# Shaping a nanobody against a Desulfovermiculus UPF0235 protein

The target is the UPF0235 protein KGY41_05715 from Desulfovermiculus: MYKADQCIQPQSQGCQIRIWVQPGAKKTELAGLYQGCIKVRLKAPPVDNKANRELVAFLAHTLGLKPRHIRLTSGQNSRKKIFHIQMDAQPDVSSLRRALCP

The starting binder is a nanobody (VHH): QVQLVESGGGLVQAGGSLRLSCAVSGRTDNIIIYGWFRQAPGKEREFVATISAPGGRTLYADSVKGRFTISRDTAKNMVFLQMNSLKIEDTALYYCAVRTRPGPGPAYEVSAYDYWGQGTQVTVSS

A model of the two together, with the target as the first chain:
């Protein structure tokens, strides 16, 4: 669906990000882009609240945010997940892309 | 590479205020998080405050909440730490740091940061 620039979309008071989960990893880490999503290798399967909390924590740690600023909006039980990242100012998509798509 | 130069430290009486500055130069376009850390004599370096480059969100150590404020001047590539209501326990060498690489380490861990300044001394007297 989306290319690299489209996996991060500005929204009111934040950004939407699209994540593709690769389960069964030894550690949780960023893994580039896949099918218009930011790919994340995840230890847990992508289909329960523990896996979603693990992913939220990883994103918050990477970006220097609190977990409450990162909300799952779609894909609770899917590999393709959509999150809203709450920001206080106009979203800096370029900064966010550099952080999540190195 | 990134260079960080802190300034604004000094001697201050308890209850007083200081404002620390950090001049950030070099390759600044990949900085994810700016942070202030401190190291008191005989102690390990500890987290004080961070500000996220995307969106400007801040985190604070519990010991400084309500008293310290981190901020940025993005046009001048400056990071500041406003320190109010200083206590003797705030005496430390204060370091500016930046994180330029993603990872699982939380923003309050020293190991999350890949560039550091040399520090500026803050001494709070009774």
């Amino acid at each position: 669906m989306y290319k690299a620039d489209q996996c991060i979309q500005p929204q009111s008071q934040g950004c939407q990000i699209r994540i593709w989960v690769q389960p069964g990893a030894k550690k949780t880490e960023l893994a580039g882009l896949y099918q218009g999503c930011i790919k994340v290798r995840l230890k847990a399967p992508p289909v329960d609240n523990k896996a979603n909390r693990e992913l939220v924590a990883f994103l918050a740690h990477t970006l220097g945010l609190k977990p409450r600023h990162i909300r799952l909006t779609s894909g609770q039980n899917s590999r393709k997940k959509i999150f809203h990242i709450q920001m206080d100012a106009q979203p800096d998509v370029s900064s966010l892309r550099r952080a999540l798509c190195p | 590479q990134v260079q960080l130069v802190e300034s604004g430290g000094g001697l201050v009486q308890a209850g007083g205020s200081l404002r620390l500055s950090c001049a950030v130069s070099g390759r600044t376009d990949n900085i994810i998080i700016y942070g202030w850390f401190r190291q008191a004599p005989g102690k390990e370096r500890e987290f004080v405050a961070t500000i996220s480059a995307p969106g400007g969100r801040t985190l604070y150590a519990d010991s400084v909440k309500g008293r310290f404020t981190i901020s940025r001047d993005t046009a001048k590539n400056m990071v500041f730490l406003q320190m109010n209501s200083l206590k003797i326990e705030d005496t430390a060498l204060y370091y500016c740091a930046v994180r330029t690489r993603p990872g699982p380490g939380p923003a309050y861990e020293v190991s999350a940061y890949d560039y550091w300044g040399q520090g500026t001394q803050v001494t709070v007297s009774s």

The site centers on a target helix bearing Phe58, His61, Thr62 and Leu63, the loop that follows it, and a second helix bearing Ser95, Leu96, Arg98 and Ala99. All three of the nanobody's binding loops, CDR1 to CDR3, reach this surface. Numbering is sequential along each chain and follows no antibody scheme.

Every structure and binding effect here is computed rather than measured. Each mutant is built from the best design so far, called the reference, and compared with it. All mutations are in the binder.

## The starting grip of CDR2 and CDR3

If p.Ser52Phe, p.Pro104Phe and p.Pro106Ser are tested together, the mutant should come out far behind the reference. In CDR2, Ser52 hydrogen-bonds to the backbone of target Leu63, while the two CDR3 prolines rest against target Phe58 and His61. The mutant has no reliable placement on the target. Phenylalanine cannot make serine's side-chain bond, a plausible cost, though the three effects cannot be separated.

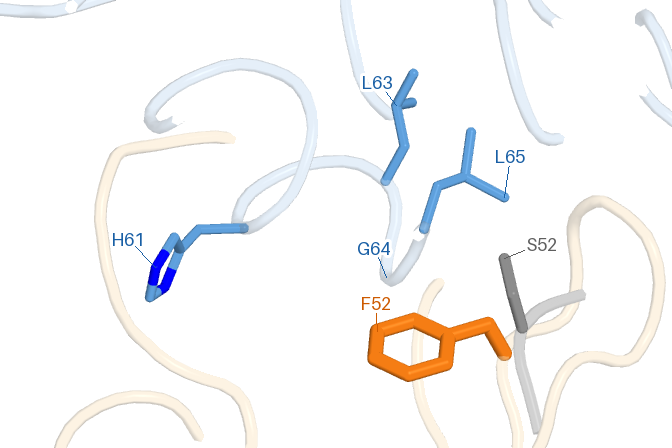
The p.Ser52Phe site near target His61, Leu63, Gly64 and Leu65, with the old side chain gray, the new one orange and target residues blue. These views use one predicted model apiece and draw its polar contacts as dashes; the discussion ignores those that don't recur across predictions.

A binder with p.Arg99Tyr and p.Pro102Leu is predicted to be a far weaker hit than the reference. In CDR3, Arg99 hydrogen-bonds to the backbone of target His61, and Pro102 lies against target Leu30 and the target's own Pro102. No convincing complex emerges, perhaps because the loop loses both arginine's reach and proline's rigidity.

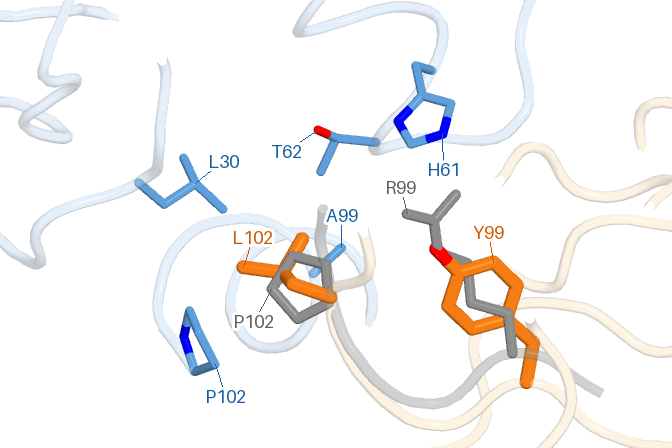
The p.Arg99Tyr and p.Pro102Leu sites with target Leu30, His61, Thr62 and Pro102.

Pairing p.Pro54Arg with p.Arg57Glu probably makes a much worse binder. In CDR2, Pro54 sits against target Ser95 and Leu96, while Arg57 touches target Leu65, hydrogen-bonds to His69 and forms a salt bridge with Asp88. The mutant's position is uncertain, but a charge beside leucine and an acid facing aspartate could both be unfavorable.

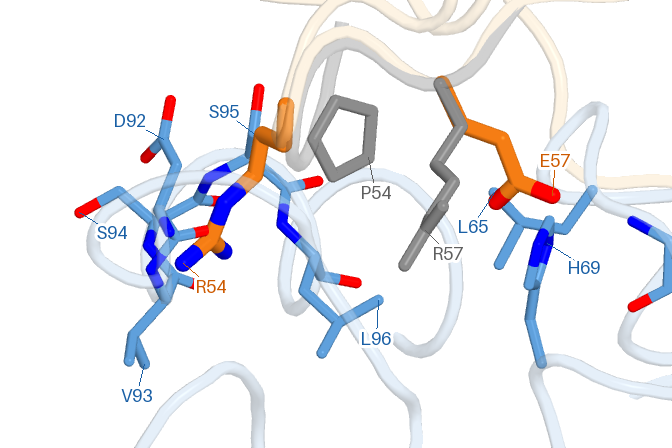
Overlay of p.Pro54Arg and p.Arg57Glu on the earlier pose, with target Leu65, His69, Ser95 and Leu96.

Relative to the reference, the trio p.Pro54Tyr, p.Leu59Glu and p.Arg99Lys is predicted to strongly disfavor complex formation. It replaces the compact ring beside target Leu96, the CDR2 leucine lying along target Lys66, and the arginine bonded to target His61. Glutamate could in principle pair with that lysine, but no dependable pose supports the idea.

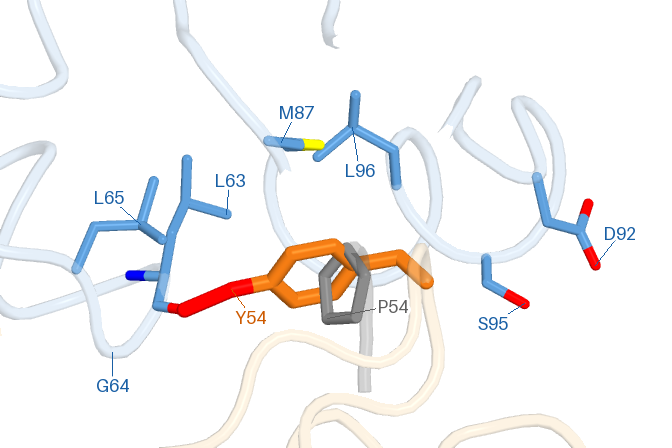
The p.Pro54Tyr site among target Leu63, Met87, Asp92 and Leu96.

## CDR1 and CDR3 on the target helices

With p.Asp29Glu and p.Gly103Phe, predicted binding drops sharply. Both original residues make backbone hydrogen bonds, CDR1's Asp29 to target Arg98 and CDR3's Gly103 to target Thr62. The mutant cannot be placed with confidence. Glycine lets a backbone approach closely, so a large ring there may not fit.

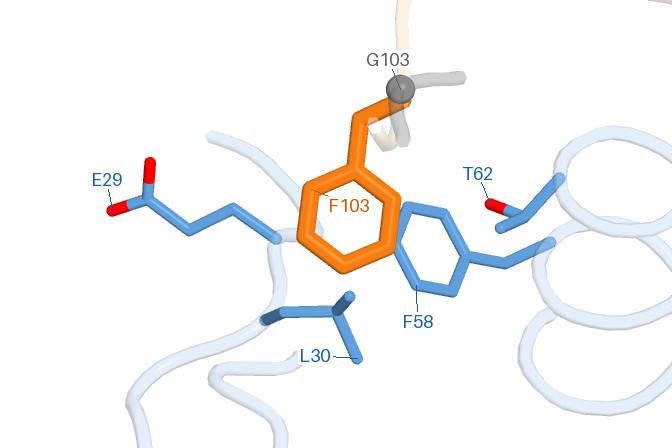
Overlay of p.Gly103Phe on the earlier pose, with target Leu30, Phe58 and Thr62.

If p.Asp29Glu is tested with p.Ile32Leu, it should come out far ahead of the reference. In CDR1, Glu29 now lies against target Arg98, and Leu32 keeps isoleucine's contact with target Ala99 while also reaching Thr62. Leucine branches farther from the backbone, which may help it span the two helices, although neither mutation is tried alone. Elsewhere, binder Arg57 gains target Met87 and binder Pro54 loses target Ser95. This mutant becomes the reference.

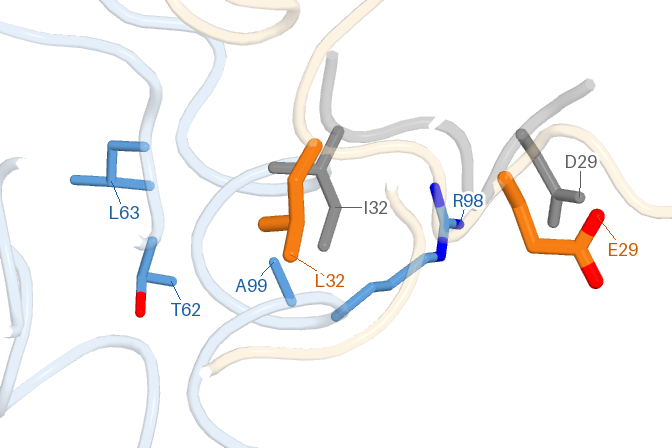
The p.Asp29Glu and p.Ile32Leu sites with target Thr62, Leu63, Arg98 and Ala99.

The binder with p.Pro104Phe alone is a stronger predicted hit than the reference. Proline touches target Phe58, whereas phenylalanine spreads across target Thr28, Glu54, Ala57 and Phe58, probably burying more nonpolar surface. The backbone hydrogen bond to target His61 passes from binder position 104 to Gly105. Here the gain belongs to a single mutation, and it is carried forward.

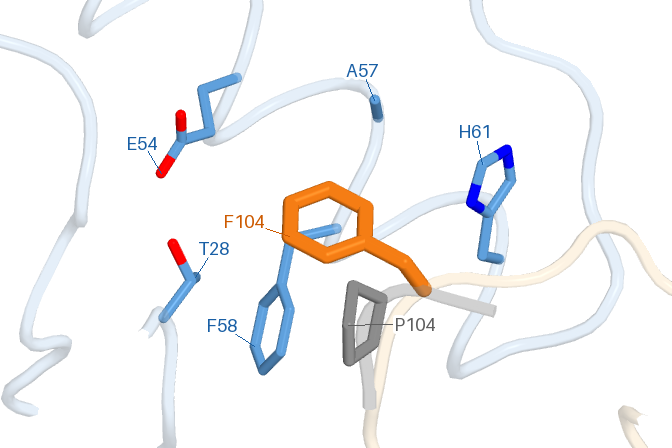
The p.Pro104Phe site with target Thr28, Glu54, Ala57, Phe58 and His61.

## Glycines, prolines and their neighbors in the loops

Combining p.Ser52Met and p.Gly103Ser probably gives a far worse binder. The reference uses these small residues to hydrogen-bond to target Leu63 and Thr62, respectively, and the mutant has no trustworthy pose. Methionine lacks serine's hydroxyl, and even a small side chain at 103 might crowd the helix.

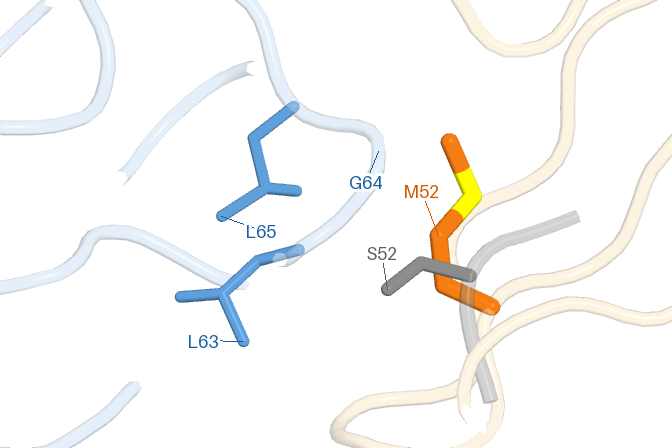
The p.Ser52Met site beside target Leu63, Gly64 and Leu65.

Compared with the reference, p.Pro102Ile plus p.Gly105Ala is expected to disfavor the complex heavily. Binder Pro102 rests on target Leu30 and Thr62, and binder Gly105 supplies the backbone bond to target His61. With no credible complex to inspect, one possible explanation is a change in the CDR3 shape that presents Phe104.

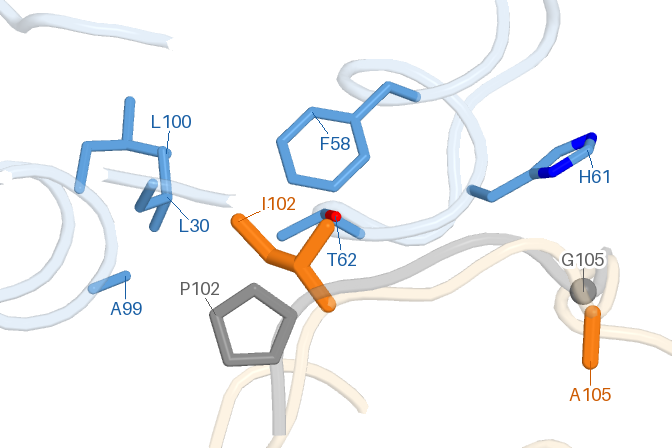
Overlay of p.Pro102Ile and p.Gly105Ala on the earlier pose, with target Leu30, Phe58, His61 and Thr62.

Given p.Glu29Asp and p.Gly55Gln, computed binding falls steeply. Binder Glu29 both touches and backbone-bonds to target Arg98, while Gly55 in CDR2 shares a main-chain hydrogen bond with target Ala89. The new contacts are unresolved. A long polar side chain may suit position 55 poorly, but the shorter acid at 29 could also contribute.

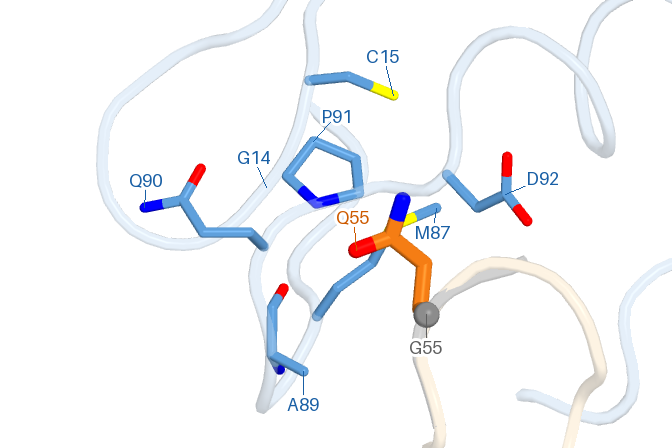
Overlay of p.Gly55Gln on the earlier pose, with target Met87, Ala89, Pro91 and Asp92.

A test of p.Thr58Val with p.Pro102His should put the mutant far behind the reference. Thr58 in CDR2 only grazes target Asp88, whereas binder Pro102 is seated on target Leu30 and Thr62. That makes the larger, more polar histidine the likelier culprit, though there is no firm pose to confirm it.

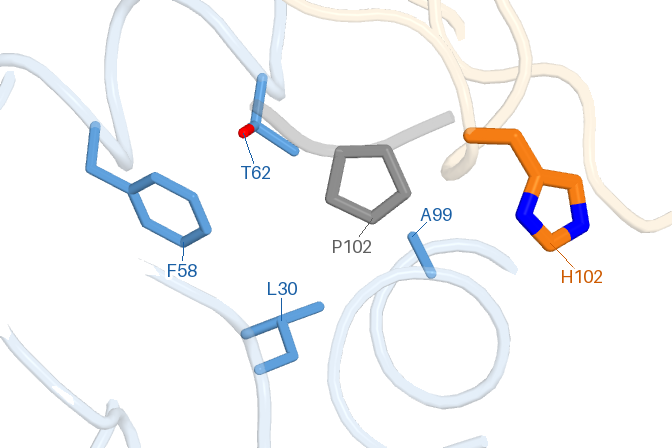
Overlay of p.Pro102His on the earlier pose, with target Leu30, Phe58, Thr62 and Ala99.

A binder carrying p.Gly56Glu and p.Thr58Tyr is modelled as a much weaker hit. Both original CDR2 residues merely brush target Asp88, yet the mutant finds no clear binding position. Lost contacts explain little here. Repulsion from the aspartate, or added bulk in the loop, might be responsible.

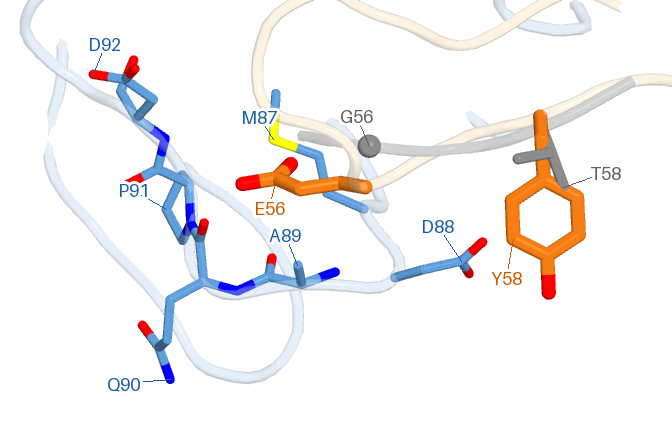
Overlay of p.Gly56Glu and p.Thr58Tyr on the earlier pose, with target Met87 through Asp92.

Together, p.Thr58Asn and p.Gly105Arg are probably a neutral change. Binder Asn58 makes no lasting contact, and Arg105 only skims target His61, where glycine makes a backbone bond. Binder Pro102 picks up target Phe58, while binder Gly55 loses its bond to target Ala89. Gains and losses may cancel, and the reference stays as it is.

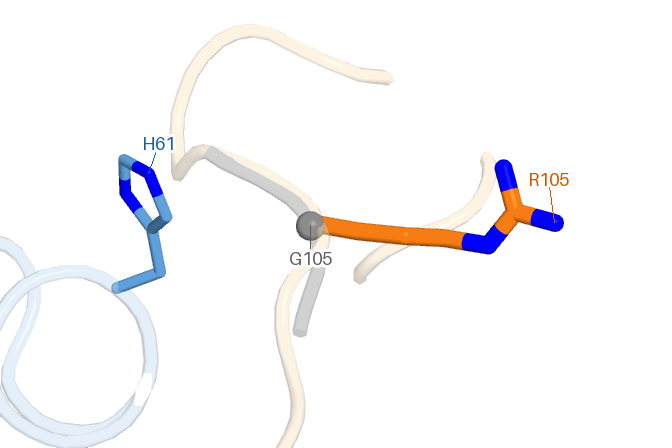
The p.Gly105Arg site beside target His61.

Relative to the reference, p.Pro54Ala with p.Leu59Met is predicted to make complex formation much less favorable. Binder Pro54 presses on target Leu96 and shares a backbone bond with target Asp92, and binder Leu59 lies along target Lys66. Both replacements are nonpolar, yet no reliable complex results, which suggests that shape or stiffness matters at one or both positions.

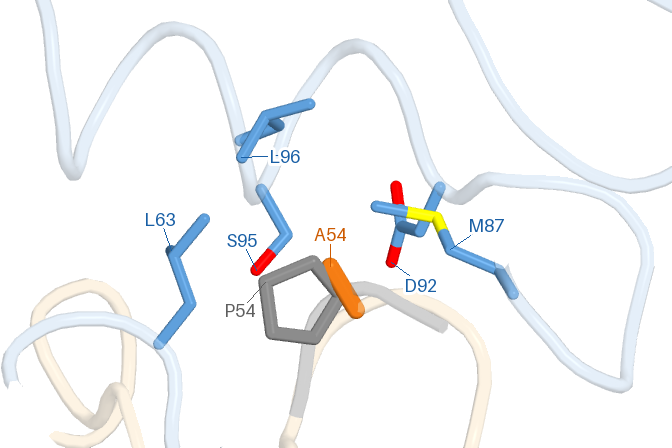
Overlay of p.Pro54Ala on the earlier pose, with target Leu63, Asp92, Ser95 and Leu96.

With p.Glu29Asp and p.Phe104Leu, expected binding drops a long way. These shorten the side chain on target Arg98 and remove the ring covering target Thr28, Glu54, Ala57 and Phe58. The mutant's placement is uncertain, but leucine may simply be unable to cover that patch as a flat aromatic ring does.

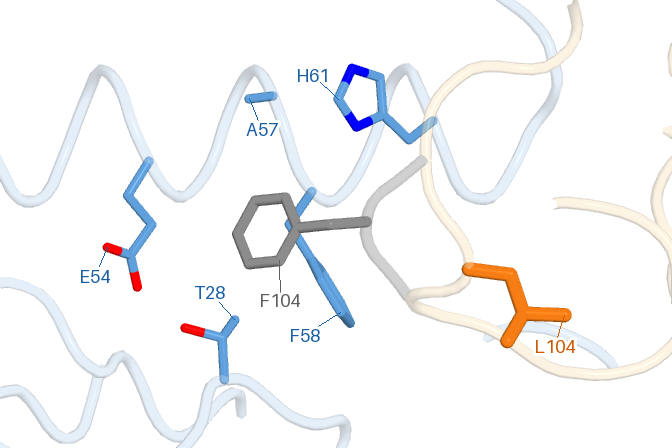
Overlay of p.Phe104Leu on the earlier pose, with target Thr28, Glu54, Ala57 and Phe58.

If p.Ile31Thr and p.Gly105Asn are tested, they should finish far behind the reference. Neither residue at CDR1 position 31 holds a steady contact, and Asn105 trades glycine's bond to target His61 for a light touch. Binder Phe104 takes over that bond, and binder Pro102 gains target Phe58. In CDR2, Gly55 loses its bond to target Ala89 and Arg57 its packing against target Asp88. These mixed changes do not explain so large a loss.

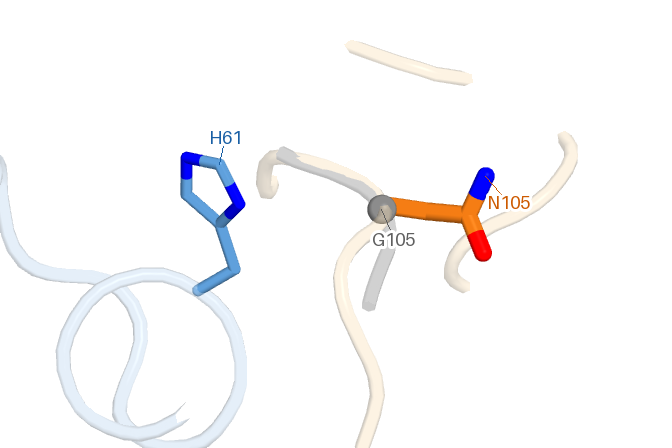
The p.Gly105Asn site beside target His61.

## The surface around target Leu63 and Leu65

The binder with p.Glu29Asp, p.Arg57Thr and p.Pro106Ser is predicted to be a stronger hit than the reference. Thr57 keeps the contact with target Leu65, gives up target His69, and replaces the salt bridge to target Asp88 with a hydrogen bond to that residue's backbone. Binder Asp29 still touches target Arg98 but loses the backbone bond, and Ser106 only grazes target His61. A short side chain at 57 may cost less to hold still than arginine, though its effect is not isolated. All three mutations enter the reference.

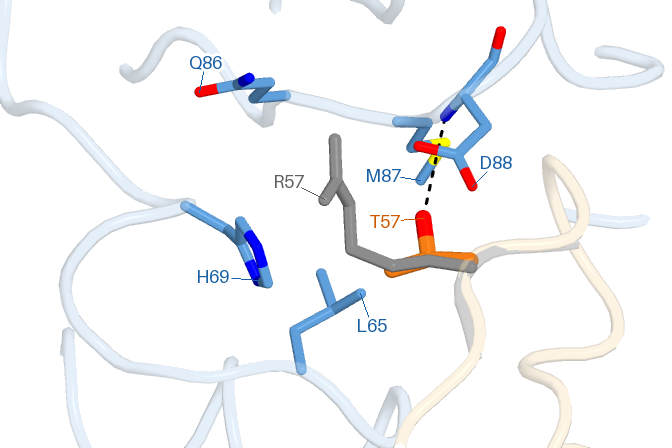
The p.Arg57Thr site with target Leu65, His69, Met87 and Asp88.

Adding p.Asp29Lys and p.Gly55Val probably makes a better binder. Lys29 has only a glancing contact with target Arg98, where aspartate lies against it. Val55 exchanges glycine's backbone bond to target Ala89 for contacts with target Leu63, Leu65 and Met87. Binder Pro54 also gains target Ser95 and Ala99, while Leu32 lets go of target Thr62. Valine's fit against that hydrophobic cluster is the most plausible source of the gain, and both mutations are kept.

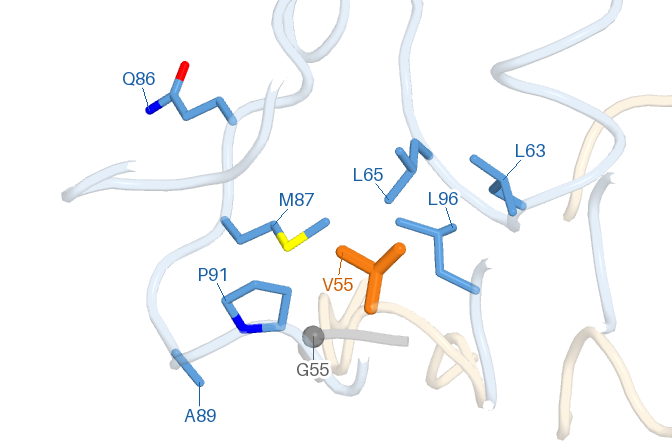
The p.Gly55Val site among target Leu63, Leu65, Met87 and Ala89.

Against this reference, p.Leu32Val, p.Leu59Ile and p.Pro102Asn are predicted to strongly disfavor the complex. Val32 meets target Leu63 instead of Ala99, Ile59 stays on target Lys66, and Asn102 loses proline's hold on target Leu30 and Thr62. The binder shifts, its Arg99 gaining packing and a hydrogen bond at target His61. Binder Ile33, Pro54 and Gly103 lose their respective links to target Leu63, Ser95 and Thr62. Losing nonpolar support at 32 or 102 may therefore unseat residues across all three loops.

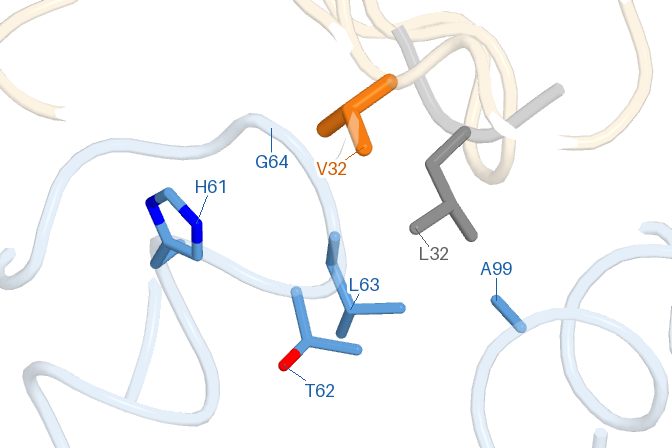
The p.Leu32Val site with target Thr62, Leu63, Gly64 and Ala99.

## The whole interface

The best design carries p.Asp29Lys, p.Ile32Leu, p.Gly55Val, p.Arg57Thr, p.Pro104Phe and p.Pro106Ser. It is predicted to bind far better than the starting nanobody, and its interface is modelled with confidence.

Its sequence is: QVQLVESGGGLVQAGGSLRLSCAVSGRTKNILIYGWFRQAPGKEREFVATISAPVGTTLYADSVKGRFTISRDTAKNMVFLQMNSLKIEDTALYYCAVRTRPGFGSAYEVSAYDYWGQGTQVTVSS

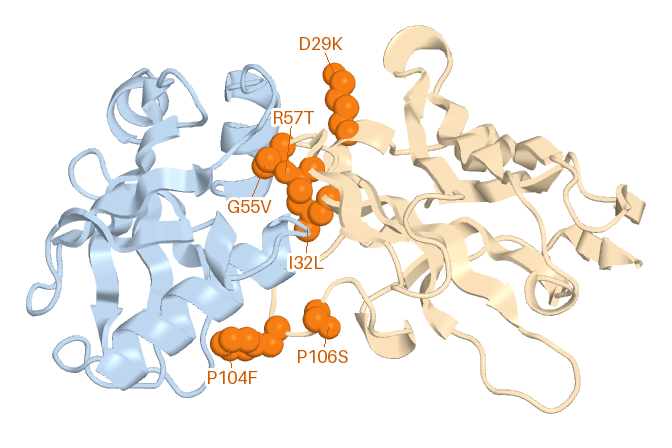
The final complex, with the target pale blue, the binder pale orange and side chains that differ from the start as orange spheres.

The predictions favor nonpolar side chains fitted to three parts of this target. An aromatic ring at binder position 104 covers the patch around target Phe58, the only gain traced to one mutation. Compact Pro54 and Val55, helped by Ile33 and Thr57, cover target Leu63, Leu65, Met87 and Leu96. Binder Leu32 and Pro102 rest on target Ala99 and on Leu30 and Thr62, respectively. At the edge, binder Leu59 lies along target Lys66.

Small residues supply the hydrogen bonds, with binder Ser52, Gly103 and Gly105 reaching target Leu63, Thr62 and His61 in turn, although arginine at 105 is tolerated in one pairing. Charge matching looks less important, since improved designs carry Glu, Asp or Lys at binder position 29 and can do without the salt bridge from 57.

The predictions argue against replacing binder Pro54 or Pro102, enlarging Ser52 or Gly103, shrinking Phe104 to leucine, or putting acids at 56 and 57 near target Asp88. Each of these cautions comes from mutants with several changes, so they mark likely risks rather than proven causes.